Researcher: The target is an Inhibitor I9 domain-containing protein from Fusarium oxysporum, possibly one domain of a longer chain, and the binder is a nanobody.
Target sequence: MDATKQIHLIAEGNNRPSSRQNLCVFIRLKAGAPARAHSSYAIRTLIQEKLSAVSNKIRQVFQARSGWAVLTADSETGDFLVEKQAEWAAELGATTVETNK
Starting binder sequence: EVQLVESGGGVVQPGGSLRLSCVASRITDDGNPMAWYRQTPGNQRDWLATIGSNGGAAYADSVKGRFTVSRDNAKNTVYLQMNSLRPEDTALYYCRDETNGYWGQGTLVTVSS

Here is the predicted structure of the unmutated complex.
Amino acid sequence: MDATKQIHLIAEGNNRPSSRQNLCVFIRLKAGAPARAHSSYAIRTLIQEKLSAVSNKIRQVFQARSGWAVLTADSETGDFLVEKQAEWAAELGATTVETNK
Amino acid sequence: EVQLVESGGGVVQPGGSLRLSCVASRITDDGNPMAWYRQTPGNQRDWLATIGSNGGAAYADSVKGRFTVSRDNAKNTVYLQMNSLRPEDTALYYCRDETNGYWGQGTLVTVSS
């Protein structure tokens, strides 16, 4: 497949990313929230302790301007974290747990 | 608002190397994780690597050991160093601001013998 045809085919199928491409779950925090001072490891550990089913499905936790970004192994894990946020997120003081839309 | 522009794509032989760049506008928040994805015809975009503001990085198994993501926050630039390239690495490569969901336009990498 030549490069020109490949670009054309990709562009035609890529008008807008789907939610299945979202691997990051965002823990939104107010400015000054205590959880902003946690380590990435502490954030990861808390989630895994509250939701044992995700123990090997969190690839990494990154700081983000809005709070924390949790990189998941697949979009299904991300959806699970959002769905179950009542079980874990309040302990972090999260205002919202969401994926990008 | 953020604009992301990828560059550095091109044609290389198997085993070759390329370095992709993703330059973000001044508005880009350098405190956010940035990621590289790629897309082949008929498929969804595949995640490759993510780099945090402090330089910590994560990689998909398919590229671990061959690709390295890095960033230069002073230049609002994220890089993807691609080594030991294979024909299956042929794709349109995108950078993404993960927090805001912004995508670049993509840069084409072709690996052919």
Structures and outcomes here are all computed by a structural model, not measured, so the effects we discuss are likely but unverified. Take the first round, p.Asp29Trp/p.Thr50Ile, with one swap in CDR1 and one in CDR2. Is binding to the target diminished in this variant?

Modeller: Yes, it is predicted to be greatly diminished, so the starting design remains the running best. Counting residues straight along each chain, the binder's Asp29 begins with a salt bridge to the target's Arg65, and its Thr50 rests against the target's Phe62. With both swaps in place, the model finds no arrangement it trusts, so no new contacts can be read. Tryptophan carries no charge to pair with Arg65, which may be part of the problem. The two swaps arrive together, though, so the loss can't be pinned on either.

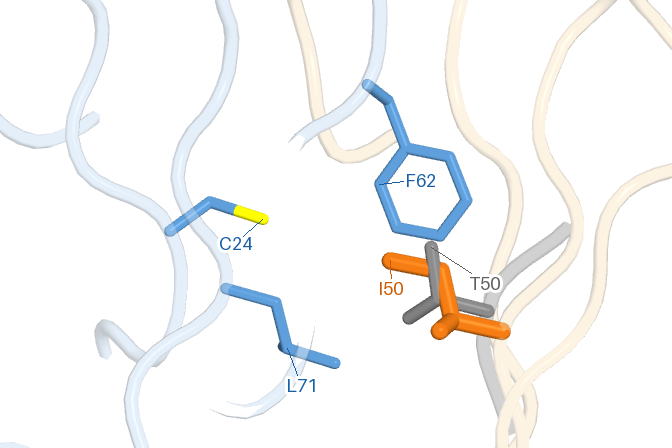
Close-up of p.Thr50Ile near the target's Cys24, Phe62 and Leu71, with the old side chain in gray, the new one in orange and target residues in blue. These views use one predicted model apiece and draw its polar contacts as dashes; the description keeps to bonds found in a majority of the models.

Researcher: Next is p.Asp30Tyr, also in CDR1. Does this variant lose or gain affinity relative to the running best?

Modeller: Neither, by prediction: it comes out about level, and the swap is not carried forward. The binder's Asp30 has no steady contact with the target, and neither does the tyrosine that replaces it. The swap trades a negative charge for a large aromatic ring, but at a position that seems to face away from the partner. That probably explains why so drastic a change in chemistry matters so little here.

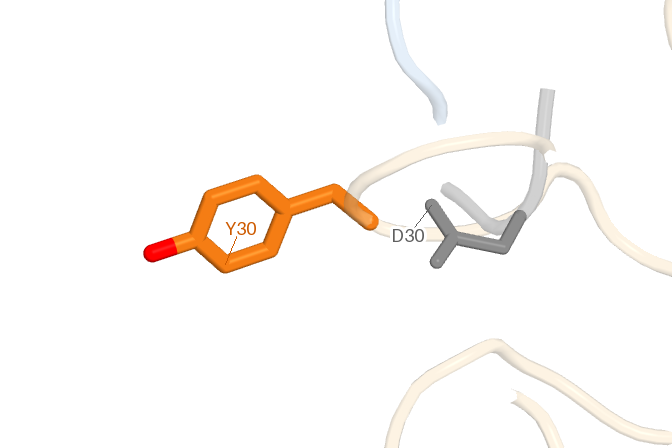
Close-up of p.Asp30Tyr, with the old binder laid onto the new pose and no target residue close enough to be drawn.

Researcher: Now p.Pro33Ala/p.Tyr59Ala, which trims one side chain in CDR1 and another in CDR2. What is the net effect on binding when the running best is altered this way?

Modeller: A large net loss in predicted binding, so the running best is unchanged. Before the swaps, the binder's Pro33 sits against the target's Phe62 and Ala64, while its Tyr59 only grazes the target's Arg59. Afterwards the model can't place the complex reliably. Alanine is smaller than either original residue, so lost bulk is a reasonable suspect. Pro33 has the more substantial contacts of the two, but this round doesn't separate its contribution from that of Tyr59.

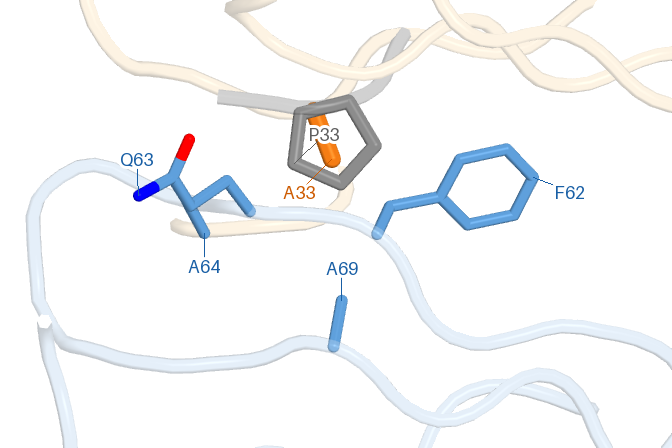
Close-up of p.Pro33Ala near the target's Phe62, Gln63, Ala64 and Ala69.

Researcher: p.Gly52Arg puts a long, charged side chain into CDR2. What consequence does it have for the binding of the binder to the target?

Modeller: Binding is expected to become much weaker, and the swap is dropped. The binder's Gly52 makes only slight contact with the target's Phe62, so few direct contacts are at stake. Yet with arginine there, the model no longer settles on a dependable complex. The likely reason is size: glycine has no side chain, and a long one may not fit so close to Phe62.

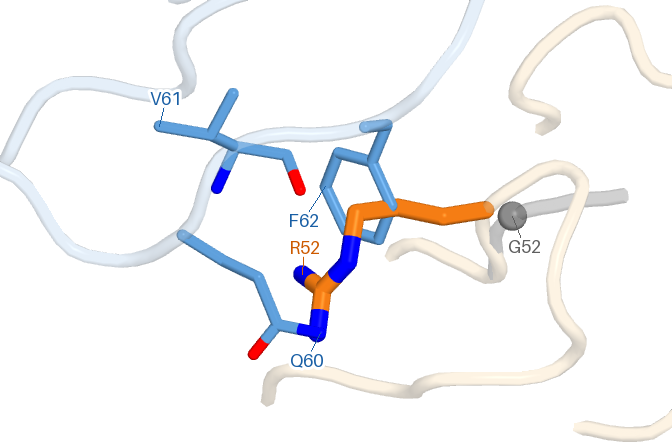
Close-up of p.Gly52Arg, with the variant laid onto the earlier design's pose, near the target's Gln60, Val61 and Phe62.

Researcher: p.Thr50Leu returns to a CDR2 position from the first round, this time alone. Is it harmful or helpful to the complex with the target?

Modeller: Harmful, and strongly so in the model's view; threonine stays. The binder's Thr50 packs against the target's Phe62, and one might expect a greasier leucine to suit that aromatic neighbor. Instead, the model loses its confident placement of the complex. Leucine is bulkier than threonine and lacks its hydroxyl, so either the extra size or the lost polarity could be to blame. Since this swap stands alone, it does show that the position itself is sensitive.

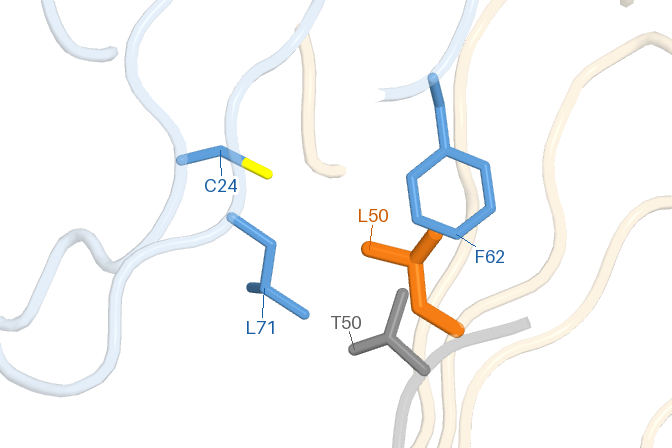
Close-up of p.Thr50Leu near the target's Cys24, Phe62 and Leu71.

Researcher: p.Asp30Tyr/p.Gly56Ser brings back the CDR1 tyrosine and adds a serine in CDR2. How does this pair alter the interaction between the binder and the target?

Modeller: The interaction is predicted to be enhanced, and both swaps join the running best. The contacts hardly show why. Tyr30 still has no steady contact with the target, and residue 56 only skims the target's Gln60 and Phe62, as glycine and as serine alike. Serine may make the loop less flexible than glycine does, but that is only an inference. The tyrosine alone is neutral in its earlier round, which points toward the serine or the combination, yet p.Gly56Ser by itself is untested.

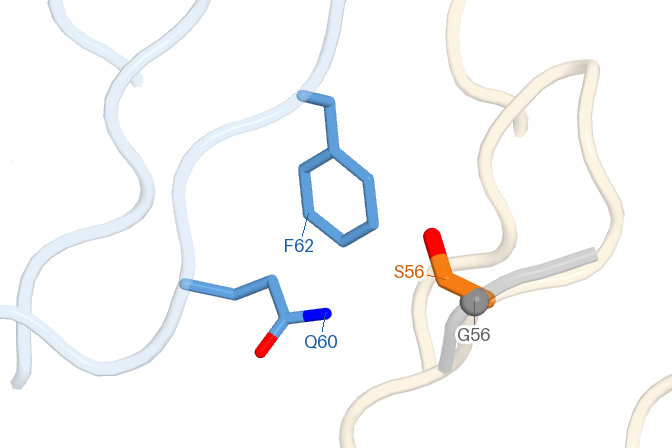
Close-up of p.Gly56Ser near the target's Gln60 and Phe62.

Researcher: p.Asn100Asp changes a CDR3 residue from neutral to negatively charged. Is binding to the target diminished in this variant?

Modeller: No, it is predicted to be undiminished, though not improved either, so the running best keeps its asparagine. Both chains happen to have an Asn100. The binder's makes only light contact with the target's, and the aspartate does no more. Elsewhere, the binder's Gln39 picks up a hydrogen bond to the target's Asn14, with no visible benefit to the ranking. The side chains are similar in size and the contact is slight, which probably leaves little for the new charge to affect.

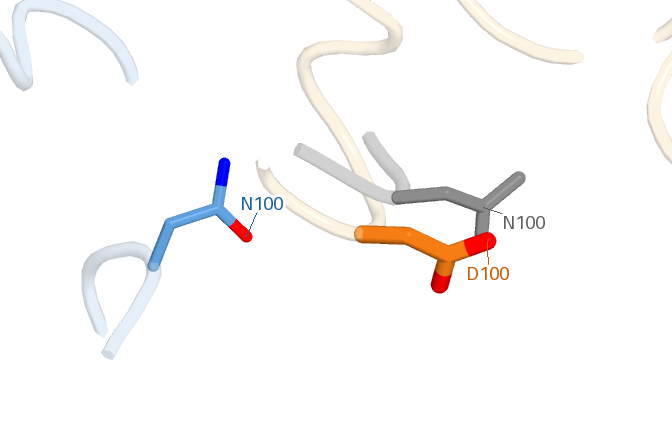
Close-up of the binder's p.Asn100Asp near the target's Asn100.

Researcher: p.Thr99Tyr enlarges another CDR3 residue. Does the variant lose or gain affinity relative to the running best?

Modeller: It is predicted to gain affinity, and Tyr99 is carried forward. The binder's Thr99 packs against the target's Phe26. Tyrosine keeps that contact, reaches Lys101 as well, and adds a hydrogen bond to Arg28, along with a backbone-to-backbone one to Lys101. CDR1 shifts too: Pro33 trades Phe62 and Ala64 for Phe26 and Ala69, and Gly31 gains a backbone hydrogen bond with Arg65 as the one from Asn32's side chain disappears. The likely advantage of tyrosine is that it offers an aromatic ring to Phe26 and a polar hydroxyl to the charged residues around it.

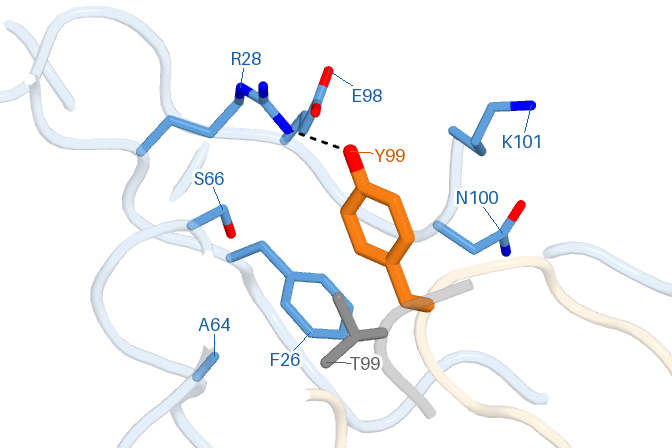
Close-up of p.Thr99Tyr near the target's Phe26, Arg28, Ala64, Ser66, Glu98, Asn100 and Lys101.

Researcher: p.Ala58Gly removes a single methyl group in CDR2. What is the net effect on binding when the running best is altered this way?

Modeller: A large net loss in predicted binding, so alanine stays. The binder's Ala58 packs against the target's Gln60, whereas Gly58 only brushes Gln60 and Phe62. Two hydrogen bonds appear nearby, from Ser53's side chain to the backbone of Gln63 and from Ala57's backbone to Gln60. Against that, Tyr37 loses its hydrogen bond to the backbone of the target's Gln21, and Trp103 loses its packing on the same residue. The missing methyl probably loosens the fit at Gln60, though the size of the drop is more than these contacts readily explain.

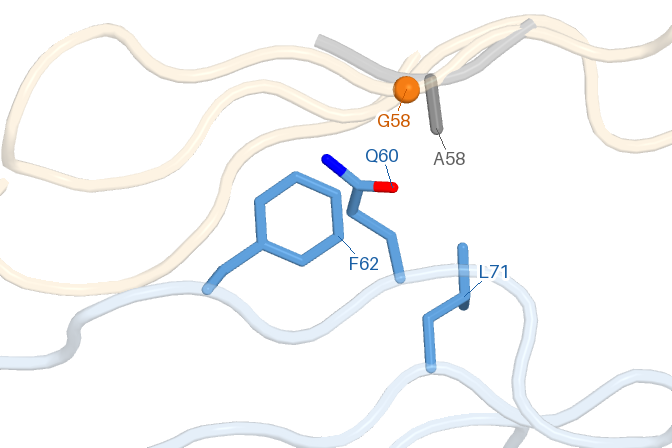
Close-up of p.Ala58Gly near the target's Gln60, Phe62 and Leu71.

Researcher: p.Gly31Pro/p.Pro33Tyr makes two changes within CDR1. What consequence does the pair have for the binding of the binder to the target?

Modeller: Binding is expected to become much weaker, and neither swap is kept. In the running best, Gly31 shares a backbone hydrogen bond with the target's Arg65, and Pro33 packs on Phe26 and Ala69. The model finds no trustworthy pose for the double variant. Proline has no backbone NH to offer and stiffens the chain, while tyrosine is much larger than the residue it replaces. Either could be at fault, and this round can't say which.

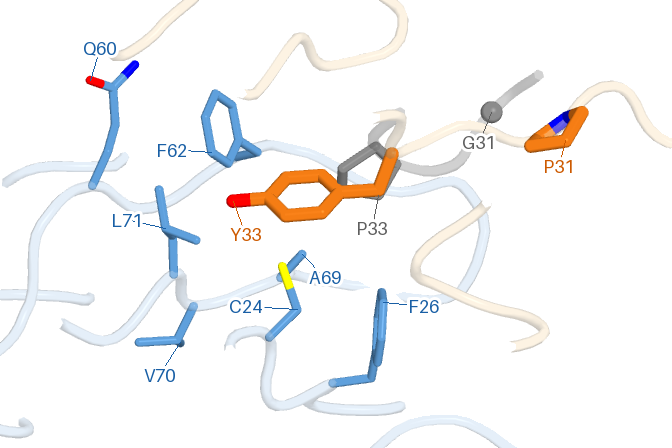
Close-up of p.Gly31Pro/p.Pro33Tyr, with the variant laid onto the earlier design's pose, near the target's Cys24, Phe26, Gln60, Phe62, Ala69, Val70 and Leu71.

Researcher: p.Pro33Phe/p.Ala57Ser tries a different aromatic residue in CDR1, with a small polar one in CDR2. Is it harmful or helpful to the complex with the target?

Modeller: Harmful, by a wide margin in the prediction, so the running best is untouched. On contacts alone this is surprising. Phe33 touches more of the target than Pro33 does, reaching Phe26, Phe62, Ala64 and Ala69, and Ser57 gains a backbone hydrogen bond to Gln60. The one recorded loss is the backbone hydrogen bond between Gly31 and Arg65. Phenylalanine may be too bulky to sit comfortably here, but the contacts don't settle that, and the two swaps come as a pair.

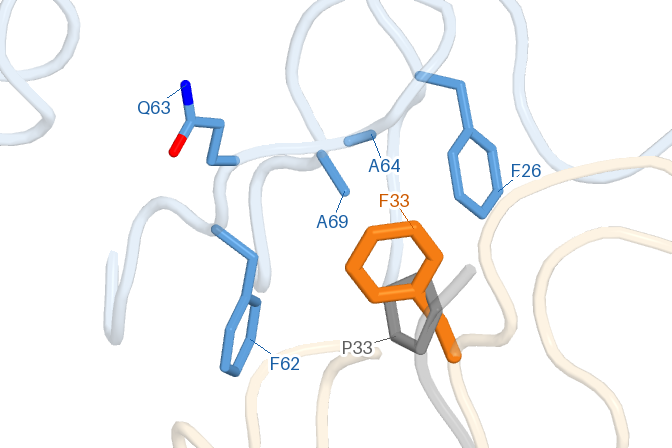
Close-up of p.Pro33Phe near the target's Phe26, Phe62, Gln63, Ala64 and Ala69.

Researcher: p.Gly101Arg adds a long, positively charged side chain to CDR3. How does it alter the interaction between the binder and the target?

Modeller: The interaction is predicted to be plainly diminished, and glycine stays. Gly101 makes only faint contact with the target's Asn100. Arg101 does far more: a salt bridge with the target's Glu98, hydrogen bonds to the backbone of Thr99, Asn100 and Lys101, and packing on the last two. But Gln21 on the target suffers, losing hydrogen bonds to its backbone from the binder's Tyr37 and Arg96, and its packing with Trp103. The new grip on the end of the target chain seems not to repay what is lost around Gln21.

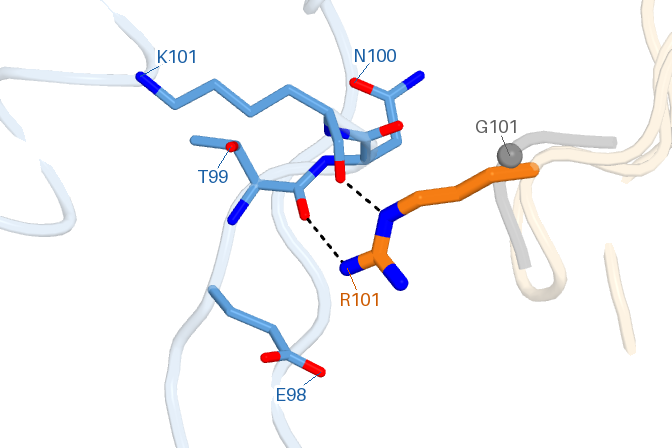
Close-up of p.Gly101Arg near the target's Glu98, Thr99, Asn100 and Lys101.

Researcher: p.Pro33Ile revisits CDR1 with a branched aliphatic residue and no companion swap. Is binding to the target diminished in this variant?

Modeller: No, it is predicted to be enhanced, and Ile33 enters the running best. Where Pro33 packs on the target's Phe26 and Ala69, Ile33 covers those two and Phe62. Ala57's backbone now hydrogen-bonds to Gln60, and the binder's Arg96 and Glu98 both gain contacts with Asn100. The Gly31 backbone hydrogen bond to Arg65 disappears here as well, so its loss need not be ruinous. Isoleucine is greasy and mid-sized, which probably suits this hydrophobic patch.

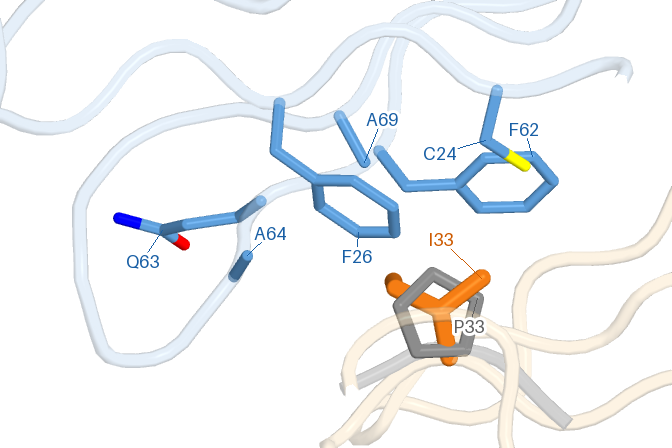
Close-up of p.Pro33Ile near the target's Cys24, Phe26, Phe62, Gln63, Ala64 and Ala69.

Researcher: p.Ser53Pro puts a rigid residue in CDR2. Does the variant lose or gain affinity relative to the running best?

Modeller: Neither; the model ranks it about level, and serine is retained. Ser53 scarcely meets the target's Gln63, while Pro53 packs on it, and nearby Ser56 now packs on Phe62. In the framework, however, Gln44 loses its hydrogen bond to the target's Gln21. A modest gain in packing and one lost polar contact may roughly cancel.

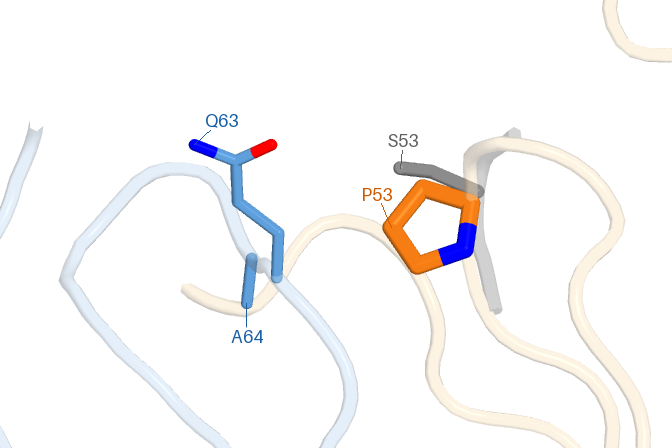
Close-up of p.Ser53Pro near the target's Gln63 and Ala64.

Researcher: p.Gly52Met revisits the CDR2 glycine, now with a long but uncharged side chain. What is the net effect on binding when the running best is altered this way?

Modeller: A large net loss in predicted binding, so Gly52 stays. As before, the glycine only lightly touches the target's Phe62, and with methionine the model again fails to reach a confident complex. Arginine and methionine differ in charge but share length, so bulk looks the likelier culprit at this position.

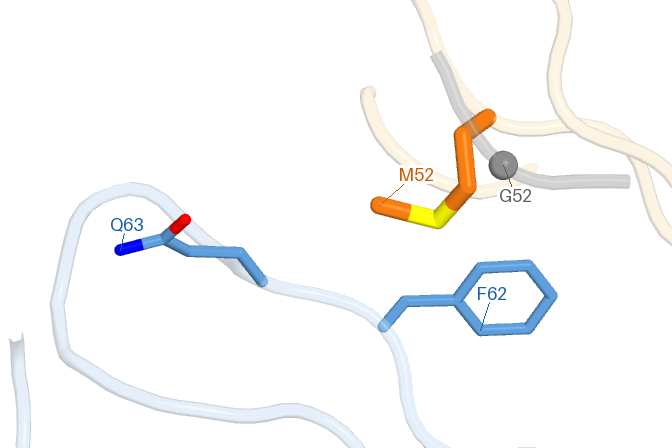
Close-up of p.Gly52Met near the target's Phe62 and Gln63.

Researcher: p.Gly101Asn places a shorter, neutral side chain where the arginine was tried. What consequence does it have for the binding of the binder to the target?

Modeller: None to speak of; predicted binding is essentially unchanged, and the swap is not adopted. Gly101 lightly touches the target's Lys101. Asn101 packs on that lysine and its side chain hydrogen-bonds to the lysine's backbone, but Gln44 again loses its hydrogen bond to Gln21. Asparagine is polar enough to make the new bond, yet that appears to add little overall.

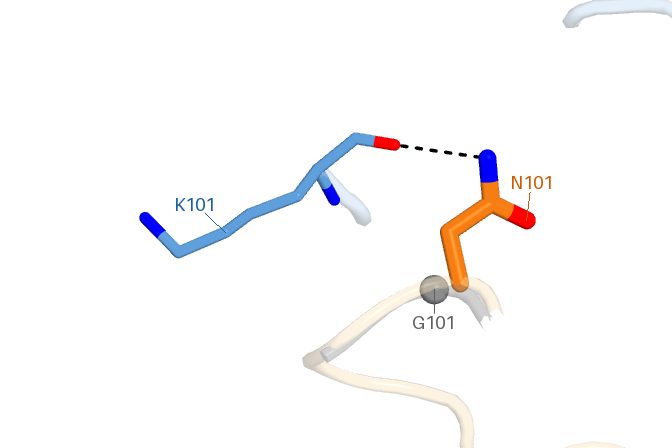
Close-up of p.Gly101Asn near the target's Lys101.

Researcher: p.Ala57Gly trims a methyl group in CDR2. Is it harmful or helpful to the complex with the target?

Modeller: Neither; it is predicted to be roughly neutral, and alanine remains. Ala57's backbone hydrogen bond to the target's Gln60 is lost, leaving Gly57 in slight contact with Gln60 and Phe62. Pro41 also gives up its packing on Gln6. That so little changes suggests that neither contact bears much of the load.

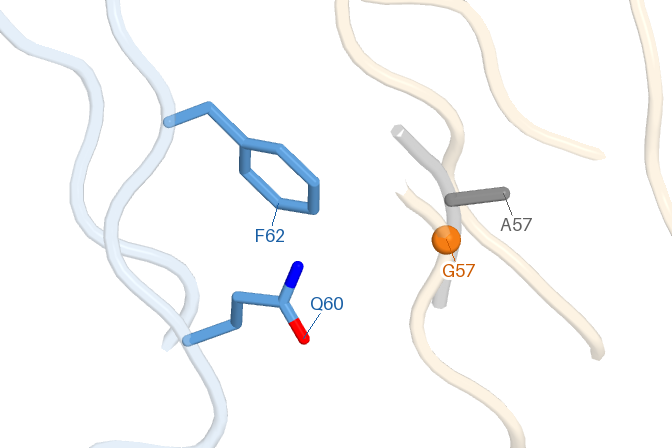
Close-up of p.Ala57Gly near the target's Gln60 and Phe62.

Researcher: Which design stands as the overall best, and how does it compare with the start?

Modeller: It is the running best set by p.Pro33Ile, which differs from the start by p.Asp30Tyr/p.Pro33Ile/p.Gly56Ser/p.Thr99Tyr. It is predicted to be far better than the starting design, with a confidently modelled interface, though whether it really binds is unknown.
Final binder sequence: EVQLVESGGGVVQPGGSLRLSCVASRITDYGNIMAWYRQTPGNQRDWLATIGSNGSAAYADSVKGRFTVSRDNAKNTVYLQMNSLRPEDTALYYCRDEYNGYWGQGTLVTVSS

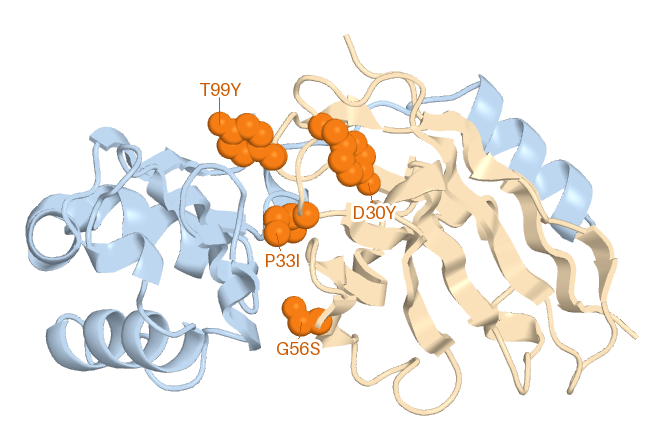
The whole final complex, with the target in pale blue, the binder in pale orange and the side chains that differ from the start as orange spheres.

Researcher: So what does this target want from a binder?

Modeller: The predictions favor a greasy core with polar contacts around it. At binder position 33, facing the target's Phe26, Phe62 and Ala69, they favor mid-sized isoleucine over proline. Alanine, tyrosine and phenylalanine all do badly there, but each with a companion swap, so the size limit is only probable. At 99, tyrosine suits Phe26 and Arg28 better than threonine does.

CDR2 calls for restraint. Position 50 is best left as threonine: leucine alone is harmful, and isoleucine fails alongside another swap. Position 52 should stay glycine, since both long side chains tried there do badly. Position 58 needs at least alanine's methyl against Gln60. Serine at 56 is worth keeping with Tyr30, although its own share of the gain is unproven.

The framework matters too. Tyr37, Gln44, Arg45 and Trp103 gather around the target's Gln21, Trp47 packs on Leu23, Arg59 and Leu71, and Gln39, Pro41, Leu92 and Leu108 line the helix residues Gln6, Ile7 and Ile10. In CDR3, Arg96 and Glu98 hold Gln21, Asn22 and Asn100. What to avoid is buying new contacts at the expense of Gln21: arginine at 101 does so and is predicted to weaken binding, while asparagine there merely breaks even. A longer list of contacts is no guarantee of a better design.